# Antibody swaps against a phage head-tail joining protein

The target is a phage head-tail joining protein from Sphingomonadaceae; the sequence may be one domain of it.

Target: MRIESGKLDRRVELLAPMMKQNDIGEVLEQWCAVANFWAQRLELRTVDVARTSGTDDVARGRYLIRYRDDLSTNLRVAIDGTLYAITGIDEPDRRTMMIISVEGL

Starting antibody, heavy and light variable domains, each numbered sequentially: VH: EVQLVQSGAEVKKPGESLNISCKASGYTFTDYWIAWVRQLPGKGLEWMGIIYPDDSDARYSPSFQGQVTISADKSISTAYLQWRSLKASDSAVYYCARMSESSTSFDLWGRGTLVTVSS VL: QSVLTQPPSVSGAPGQRVTISCAGSSSNIGDDNSVYWYQQLPGTAPKLLIYGNDRRPSGVPDRFSGSKSGTSASLAITGLQAEDEADYYCQSLDLSPTFPWVFGTGTKVTVL

The two are predicted to dock like this:
Amino acid sequence: MRIESGKLDRRVELLAPMMKQNDIGEVLEQWCAVANFWAQRLELRTVDVARTSGTDDVARGRYLIRYRDDLSTNLRVAIDGTLYAITGIDEPDRRTMMIISVEGL
Amino acid sequence: EVQLVQSGAEVKKPGESLNISCKASGYTFTDYWIAWVRQLPGKGLEWMGIIYPDDSDARYSPSFQGQVTISADKSISTAYLQWRSLKASDSAVYYCARMSESSTSFDLWGRGTLVTVSS
Amino acid sequence: QSVLTQPPSVSGAPGQRVTISCAGSSSNIGDDNSVYWYQQLPGTAPKLLIYGNDRRPSGVPDRFSGSKSGTSASLAITGLQAEDEADYYCQSLDLSPTFPWVFGTGTKVTVL
Repeated sequence: MRIESGKLDRRVELLAPMMKQNDIGEVLEQWCAVANFWAQRLELRTVDVARTSGTDDVARGRYLIRYRDDLSTNLRVAIDGTLYAITGIDEPDRRTMMIISVEGL
Repeated sequence: EVQLVQSGAEVKKPGESLNISCKASGYTFTDYWIAWVRQLPGKGLEWMGIIYPDDSDARYSPSFQGQVTISADKSISTAYLQWRSLKASDSAVYYCARMSESSTSFDLWGRGTLVTVSS
Repeated sequence: QSVLTQPPSVSGAPGQRVTISCAGSSSNIGDDNSVYWYQQLPGTAPKLLIYGNDRRPSGVPDRFSGSKSGTSASLAITGLQAEDEADYYCQSLDLSPTFPWVFGTGTKVTVL
């Protein structure tokens, strides 16, 4: 699999959880943008559709991106104004490209 | 050819305004975050703030909130750091830096702009 | 405000190994934070030296190495050379909100 720059047409905002302690000691999550990058939307795999189809209206996607050292399933992304959890990270060609799997929040 | 070119050294008096620039070339300016970093004489590096040029979303370190303005002009691929009223304690070197393509580190730096504020 | 604490200075003779610590907390050096290192030669701009805790950009000699353990990171310089005399800064992304980008306090390396 090879990245073609002209096919990276989706702008992704990477969100990290920022933990804030309020005046009464309560810890609250706040999600803040920490990077932006380009991605290519991929077709969902047949396994992905079969396993989650049925009763679920959660948006799902797979995106091809250039390698980054800052991705984890604890992070979120915003794509076209929609928030997603990162549910999977695959590296099909080491240190060149990554595929992220996402689910709507 | 990929570079950040900063405006030249400045000698100013307290109370004067200043706008220093950071011009990007050789890459797509709007795709990368630009940070401003202060270095006081003989001291370490301090983040001042950061901007995403595509939407001009600027964020400031708490120590610099309200002290400076960070902006960008997409049409000329240039980021700016601006003071309304300089203080002698603003004498420092000011760097701009671009966020890495592969991390939240900064892999491209300008050479710095020396600002001297003296009464 | 979060701080990454480094020793103010370290020194070594040519050929020796020196290490620079970067002490943080779980919010800025932890499982979900990468640590970066910058070298600033005298009179010059900083240069990215280490990213992703332990990875070297192209052109950085393999005598520079990074590591992370617990809430601390370390930069090691083996085979110390005169040109390694510089200031070194760690950097991370602090997961406590406000402004998450954080520098270490800086370490001057002196070659004896």

Every structure and every effect on binding described here came from a structure prediction model, so they are reasonable guesses rather than measurements.

## 1. Heavy Ser102→Asp with light Leu93→Trp

Heavy Ser102, in CDR-H3, paired backbone to backbone with target Asp69. Light Leu93, in CDR-L3, rested against target Val34. This step changed both.

Taken together, the two swaps appeared to disfavor binding strongly in the model, and the starting design remained the incumbent. No trustworthy placement of the antibody emerged, so the new contacts can't be read. Asp102 would have put a negative charge beside the target's own Asp69, a plausible source of repulsion, but the pair can't be separated.

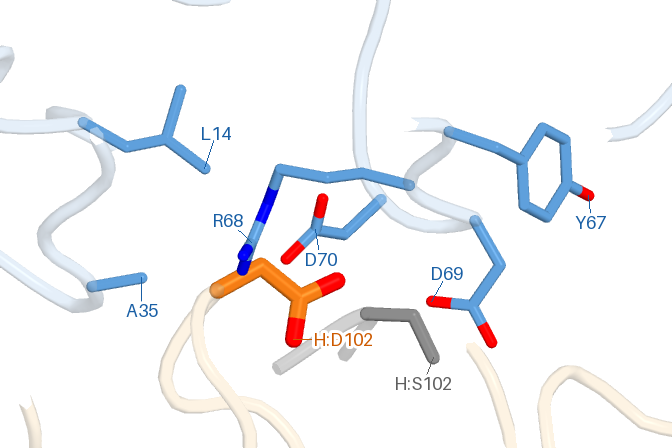
Heavy Ser102→Asp laid onto the earlier design's pose, with the old side chain in gray, the new one in orange and target residues including Arg68, Asp69 and Asp70 in blue. Each close-up shows one of several predicted models, with close polar atoms joined by dashes; only those that persist from model to model count as bonds in the text.

## 2. Heavy Ser103→Asn with light Tyr51→Glu and light Leu93→Ile

Heavy Ser103, in CDR-H3, made only slight contact with target Arg68, Asp69 and Asp70. Light Tyr51, a framework residue, grazed Asp69. Light Leu93 was again the residue against Val34.

With these three swaps, predicted binding came out far weaker than for the incumbent, which stayed in place. The model gave no reliable pose to inspect. Glu51 would have brought another acid near target Asp69, which may have hurt, though any of the three could have contributed.

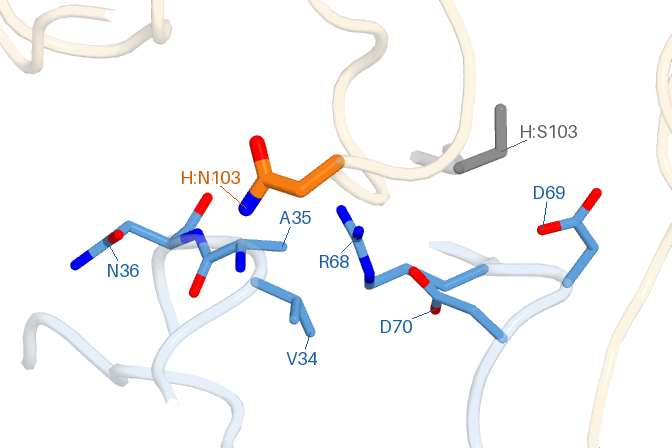
Heavy Ser103→Asn laid onto the earlier design's pose, near target Arg68, Asp69 and Asp70.

## 3. Light Asp32→Lys with light Leu95→Glu

Light Asp32, in CDR-L1, hydrogen-bonded to target Asn74. Light Leu95, in CDR-L3, lay at the edge of contact with target Ala16 and Pro17.

The model said that this pair sharply weakened the interface with the target, so the incumbent was kept. It could not place the variant with any certainty. One likely problem was Glu95, a charged side chain facing the nonpolar Ala16 and Pro17; how much Lys32 added is unknown.

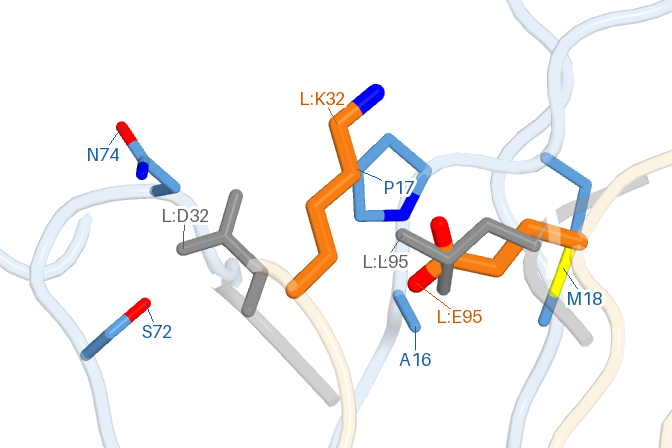
Light Asp32→Lys and light Leu95→Glu laid onto the earlier design's pose, with target Ala16, Pro17, Ser72 and Asn74 among the residues drawn.

## 4. Light Pro97→Val

Light Pro97, in CDR-L3, touched target Met18 and Met19 lightly. Valine is also nonpolar and similar in size.

This swap was worth a look, because it was predicted to impair binding badly even though it was made alone. The incumbent did not change. The pose was too uncertain to show what Val97 did, and the slight contacts of the old proline don't explain so large a drop.

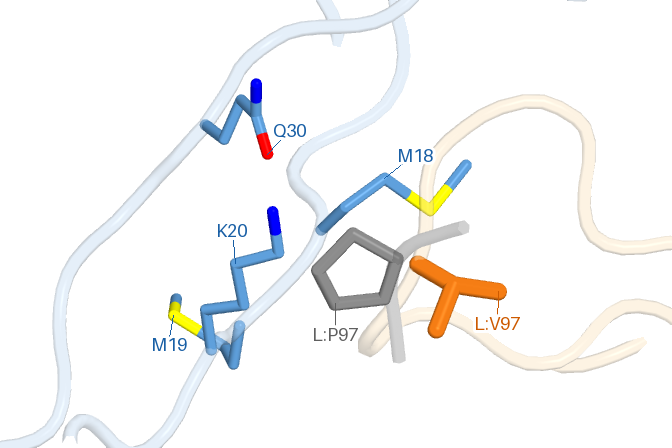
Light Pro97→Val laid onto the earlier design's pose, near target Met18, Met19, Lys20 and Gln30.

## 5. Heavy Thr104→Leu

Heavy Thr104, in CDR-H3, sat at the fringe of contact with target Val34, Ala35 and Asp70.

Taken on its own, Thr104→Leu appeared to disfavor binding strongly in the model, and the incumbent stood. Again there was no dependable pose. Leucine is bulkier than threonine and lacks its hydroxyl, which may suit a site beside Asp70 poorly.

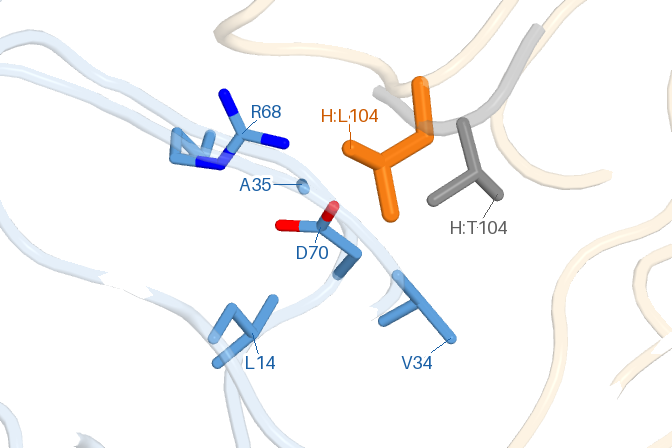
Heavy Thr104→Leu laid onto the earlier design's pose, with target Val34, Ala35, Arg68 and Asp70 among the residues drawn.

## 6. Heavy Ser102→Gly with light Arg55→Glu

Heavy Ser102 still held its backbone pairing with target Asp69. Light Arg55, in CDR-L2, lay against target Arg95, two positive charges close together.

With both swaps, predicted binding came out stronger than for the incumbent, and this design became the new one. Gly102 kept the backbone pairing. Glu55 stayed against Arg95 and now formed a salt bridge with it, while heavy Arg59 lost its packing against target Ala33. Replacing like charges with opposite ones is the likeliest reason for the gain, although Gly102 was not tested separately.

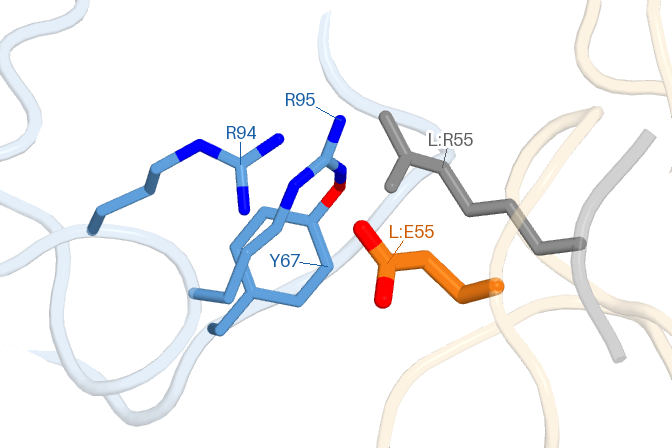
Light Arg55→Glu, near target Tyr67, Arg94 and Arg95.

## 7. Light Tyr51→Val with light Gly52→Tyr and light Thr98→Ile

Light Tyr51 still skimmed target Asp69. Its neighbor Gly52, in CDR-L2, hydrogen-bonded to Asp69 through its backbone. Light Thr98, in CDR-L3, came near target Met18, Met19 and Lys20.

The model said that the trio greatly weakened the interface with the target, so the design from step 6 was retained. No contacts could be assigned with confidence. A large tyrosine in place of glycine may have crowded the backbone contact with Asp69, but the other two swaps remain possible causes.

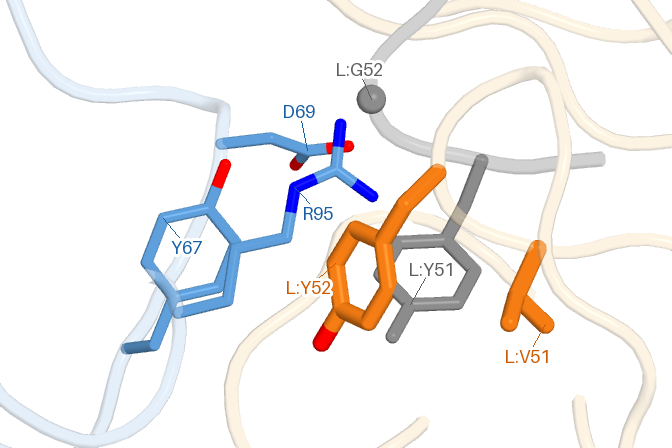
Light Gly52→Tyr and light Tyr51→Val, near target Tyr67, Asp69 and Arg95.

## 8. Heavy Met99→Leu with heavy Gly102→Ile

Heavy Met99, in CDR-H3, packed against target Ala35. Heavy Gly102 carried the backbone pairing with target Asp69.

This pair was worth a look, because it was predicted to impair binding severely; the incumbent was unchanged. The variant had no settled pose. Isoleucine is much bulkier than glycine and may have disturbed the pairing at Asp69, yet Leu99 can't be cleared of blame.

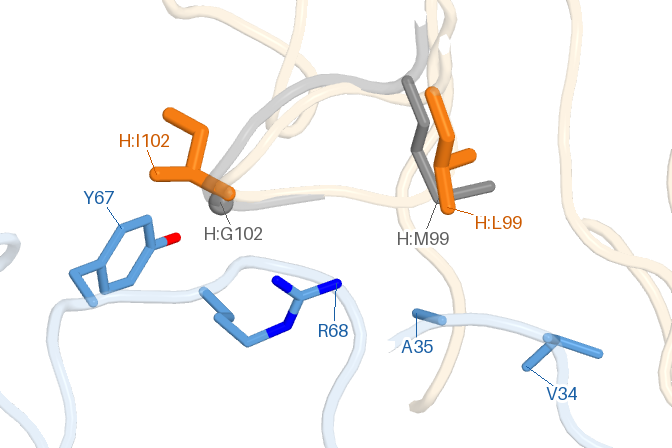
Heavy Gly102→Ile and heavy Met99→Leu, near target Val34, Ala35, Tyr67 and Arg68.

## 9. Heavy Tyr52→Trp with light Ser34→Asp and light Tyr51→Leu

Heavy Tyr52, in CDR-H2, hydrogen-bonded to target Arg11 and packed against Asn36. Light Ser34, in CDR-L1, lay against target Asp69 and hydrogen-bonded to its backbone. Light Tyr51 made its usual slight contact with Asp69.

Taken together, these swaps appeared to disfavor binding strongly in the model, and the incumbent was held. Their contacts could not be resolved. Asp34 would have set an acid against target Asp69, a probable liability, but the step doesn't isolate it.

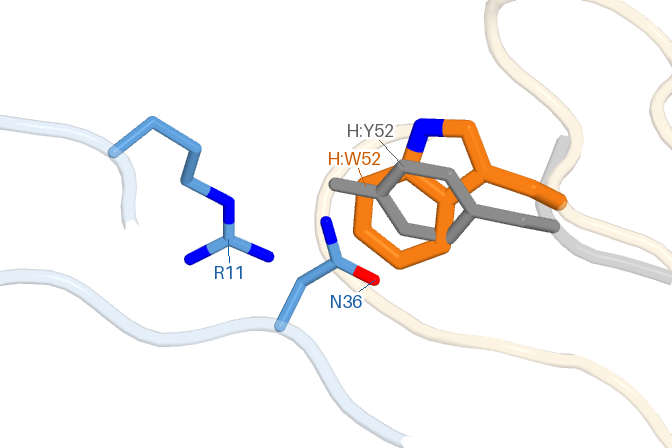
Heavy Tyr52→Trp laid onto the earlier design's pose, near target Arg11 and Asn36.

## 10. Heavy Tyr52→Gln with heavy Thr104→Glu and light Ser96→Asn

Heavy Tyr52 bridged target Arg11 and Asn36 as before. Heavy Thr104 now packed against target Asp70, and light Ser96, in CDR-L3, just reached target Met19.

With this set, predicted binding came out far weaker than for the incumbent, which was kept. No convincing pose was available. Glu104 would have faced Asp70 with a like charge, which may have contributed, though the three effects are entangled.

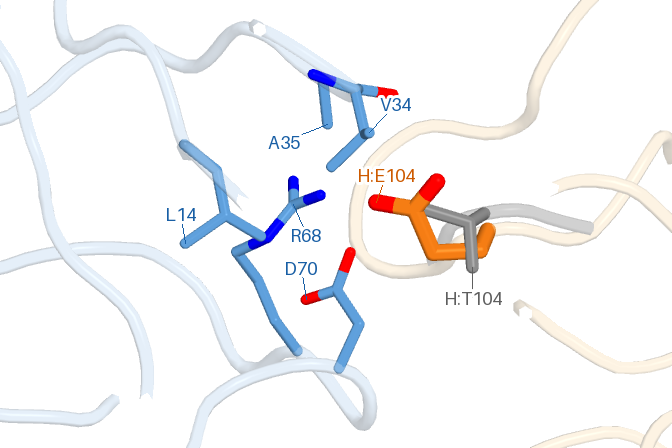
Heavy Thr104→Glu, with target Val34, Ala35, Arg68 and Asp70 among the residues drawn.

## 11. Heavy Arg59→His

Heavy Arg59, in CDR-H2, hydrogen-bonded to the backbone of target Ala33.

The model said that this single swap strengthened the interface with the target, and it was carried forward into a new incumbent. His59 kept the bond to the Ala33 backbone, added one to target Lys20, and packed against Met18 and Cys32. Elsewhere, light Pro97 now packed against target Pro17 and Glu29, while heavy Asp57 came close to the like-charged Glu13. Histidine's ring, able both to pack and to hydrogen-bond, probably suited this mixed patch.

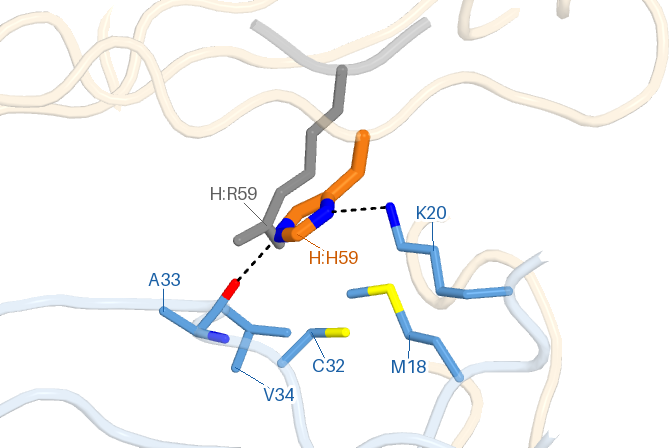
Heavy Arg59→His, near target Met18, Lys20, Cys32, Ala33 and Val34.

## 12. Heavy Asp31→Met

Heavy Asp31, in CDR-H1, packed against target Arg11 and hydrogen-bonded to it through its backbone.

This swap was worth a look, because it was predicted not to move binding appreciably. The design from step 11 therefore remained the incumbent, with Asp31 in place. Met31 turned to target Trp38 instead, and the close approach of heavy Asp57 to Glu13 disappeared. Nonpolar contact with Trp38 may have made up for what was lost at Arg11.

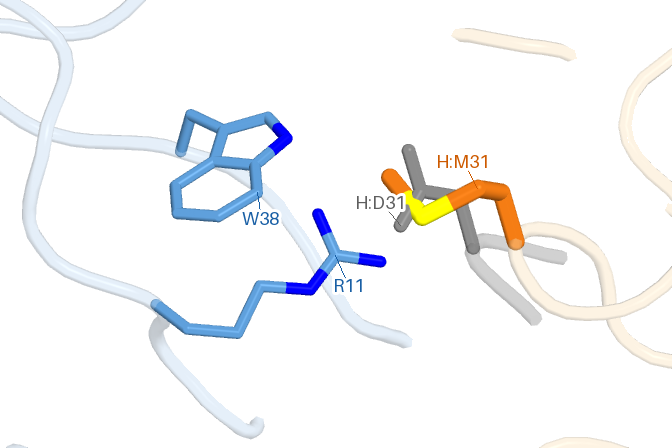
Heavy Asp31→Met, near target Arg11 and Trp38.

## 13. Heavy Trp33→Arg with heavy Ala58→Thr and light Leu93→Phe

Heavy Trp33, in CDR-H1, packed against target Ala33, Val34 and Ala35 and hydrogen-bonded to Asn36. Heavy Ala58, in CDR-H2, hydrogen-bonded to target Lys20 through its backbone. Light Leu93 had only slight contact with Val34.

Taken together, the three swaps appeared to favor binding in the model, and the design became the new incumbent. Arg33 kept Val34, Ala35 and Asn36 and added a hydrogen bond to the Val34 backbone. Thr58 preserved the backbone bond to Lys20, and Phe93 packed against Ala16 and Val34. Heavy Asp57 left Glu13 for a salt bridge with Lys20, and heavy Glu101 formed one with Arg68. These opposite-charge pairs may explain part of the gain, but no single swap can be credited.

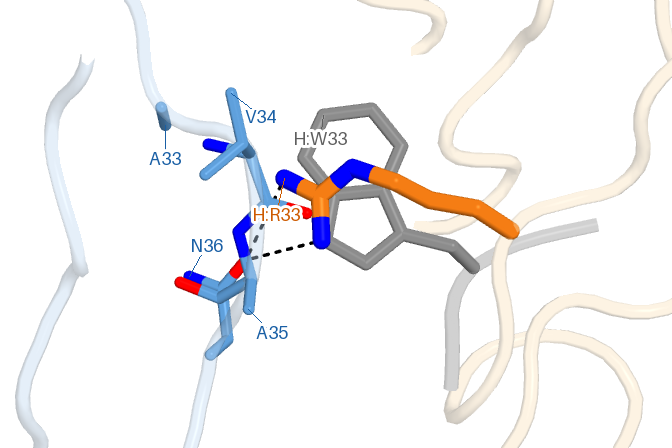
Heavy Trp33→Arg, near target Ala33, Val34, Ala35 and Asn36.

## 14. Light Tyr36→Ile

Light Tyr36, in CDR-L1, both packed against target Asp69 and hydrogen-bonded to it.

With Tyr36→Ile, predicted binding came out far weaker than for the incumbent, which was left as it was. Ile36 held no lasting contact with the target. On the heavy chain, Arg33 lost its bond to the Val34 backbone, and Asp57 and Thr58 lost their links to Lys20; new contacts from His59 and light Leu95 did not compensate. Isoleucine has no hydroxyl to hydrogen-bond with Asp69, the likeliest root of the loss.

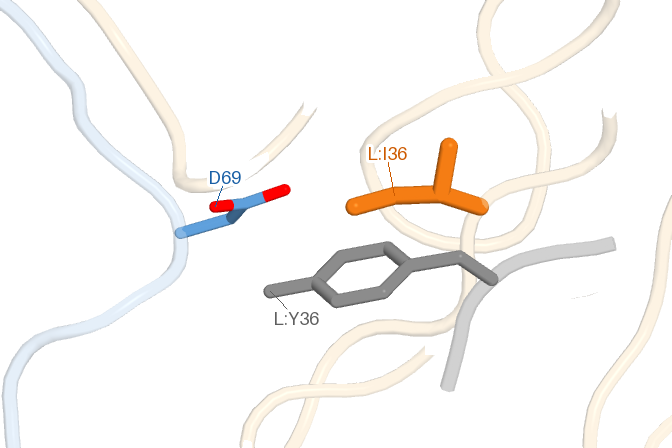
Light Tyr36→Ile, near target Asp69.

## 15. Heavy His59→Glu with heavy Met99→Phe and heavy Gly102→Gln

Heavy His59 packed against target Met18, Lys20 and Cys32. Heavy Met99 still covered Ala35, and heavy Gly102 still paired with the Asp69 backbone.

The model said that this combination drastically weakened the interface with the target, and the incumbent was not replaced. The pose was too unsure to interpret. Glu59 might have been expected to attract Lys20, so the known contacts don't explain the result or show which swap was responsible.

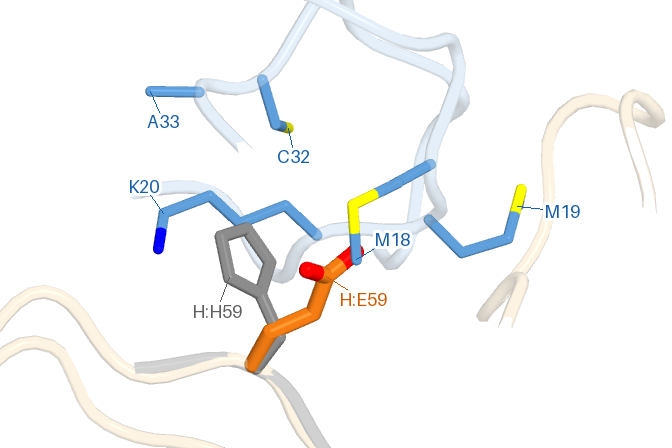
Heavy His59→Glu laid onto the earlier design's pose, near target Met18, Met19, Lys20, Cys32 and Ala33.

## The best design

The overall best was the design from step 13, predicted to bind far better than the start. It carries heavy Trp33→Arg, Ala58→Thr, Arg59→His and Ser102→Gly, and light Arg55→Glu and Leu93→Phe.

Final antibody, heavy and light variable domains: VH: EVQLVQSGAEVKKPGESLNISCKASGYTFTDYRIAWVRQLPGKGLEWMGIIYPDDSDTHYSPSFQGQVTISADKSISTAYLQWRSLKASDSAVYYCARMSEGSTSFDLWGRGTLVTVSS VL: QSVLTQPPSVSGAPGQRVTISCAGSSSNIGDDNSVYWYQQLPGTAPKLLIYGNDERPSGVPDRFSGSKSGTSASLAITGLQAEDEADYYCQSFDLSPTFPWVFGTGTKVTVL

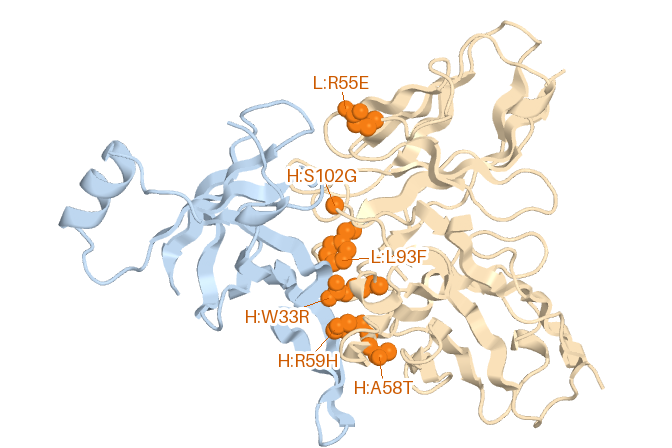
The whole final complex, with the target in pale blue, the antibody in pale orange and the side chains that differ from the start as orange spheres.

## What this target wants from a binder

The predictions favor matching the target's charges. Its Arg94 and Arg95 call for acids, supplied by light Asp54 and Glu55; heavy Asp57 answers Lys20, and heavy Glu101 answers Arg68.

Target Asp69 wants hydrogen-bonding partners without negative charge. Light Tyr36 is the best-supported of these, since its loss alone was predicted to be costly. Light Ser34 and the backbones of light Gly52 and heavy Gly102 also serve Asp69. At heavy 102, glycine and serine both kept the pairing, while larger residues appeared only in combinations that fared badly. Acids near Asp69 or Asp70 are best avoided, though they too were tried only alongside other swaps.

The stretch from Ala16 to Met19, together with Val34 and Ala35, favors nonpolar contact. Light Phe93, Pro97, Pro100 and Trp101 and heavy Met99 provide it. Pro97 seems hard to replace, since even valine was predicted to be harmful. Phe93 looks suitable, but it arrived with other swaps, and tryptophan and isoleucine there came in failing combinations.

Heavy His59 has the clearest support of any gain, having been tested alone. Heavy Thr104 is best left as threonine, and heavy Tyr52, which reaches Arg11 and Asn36, is prudently kept. Heavy Arg33 fits its site, though its own share of the gain is unknown. Heavy 31 seems tolerant, with aspartate and methionine predicted to be about equal.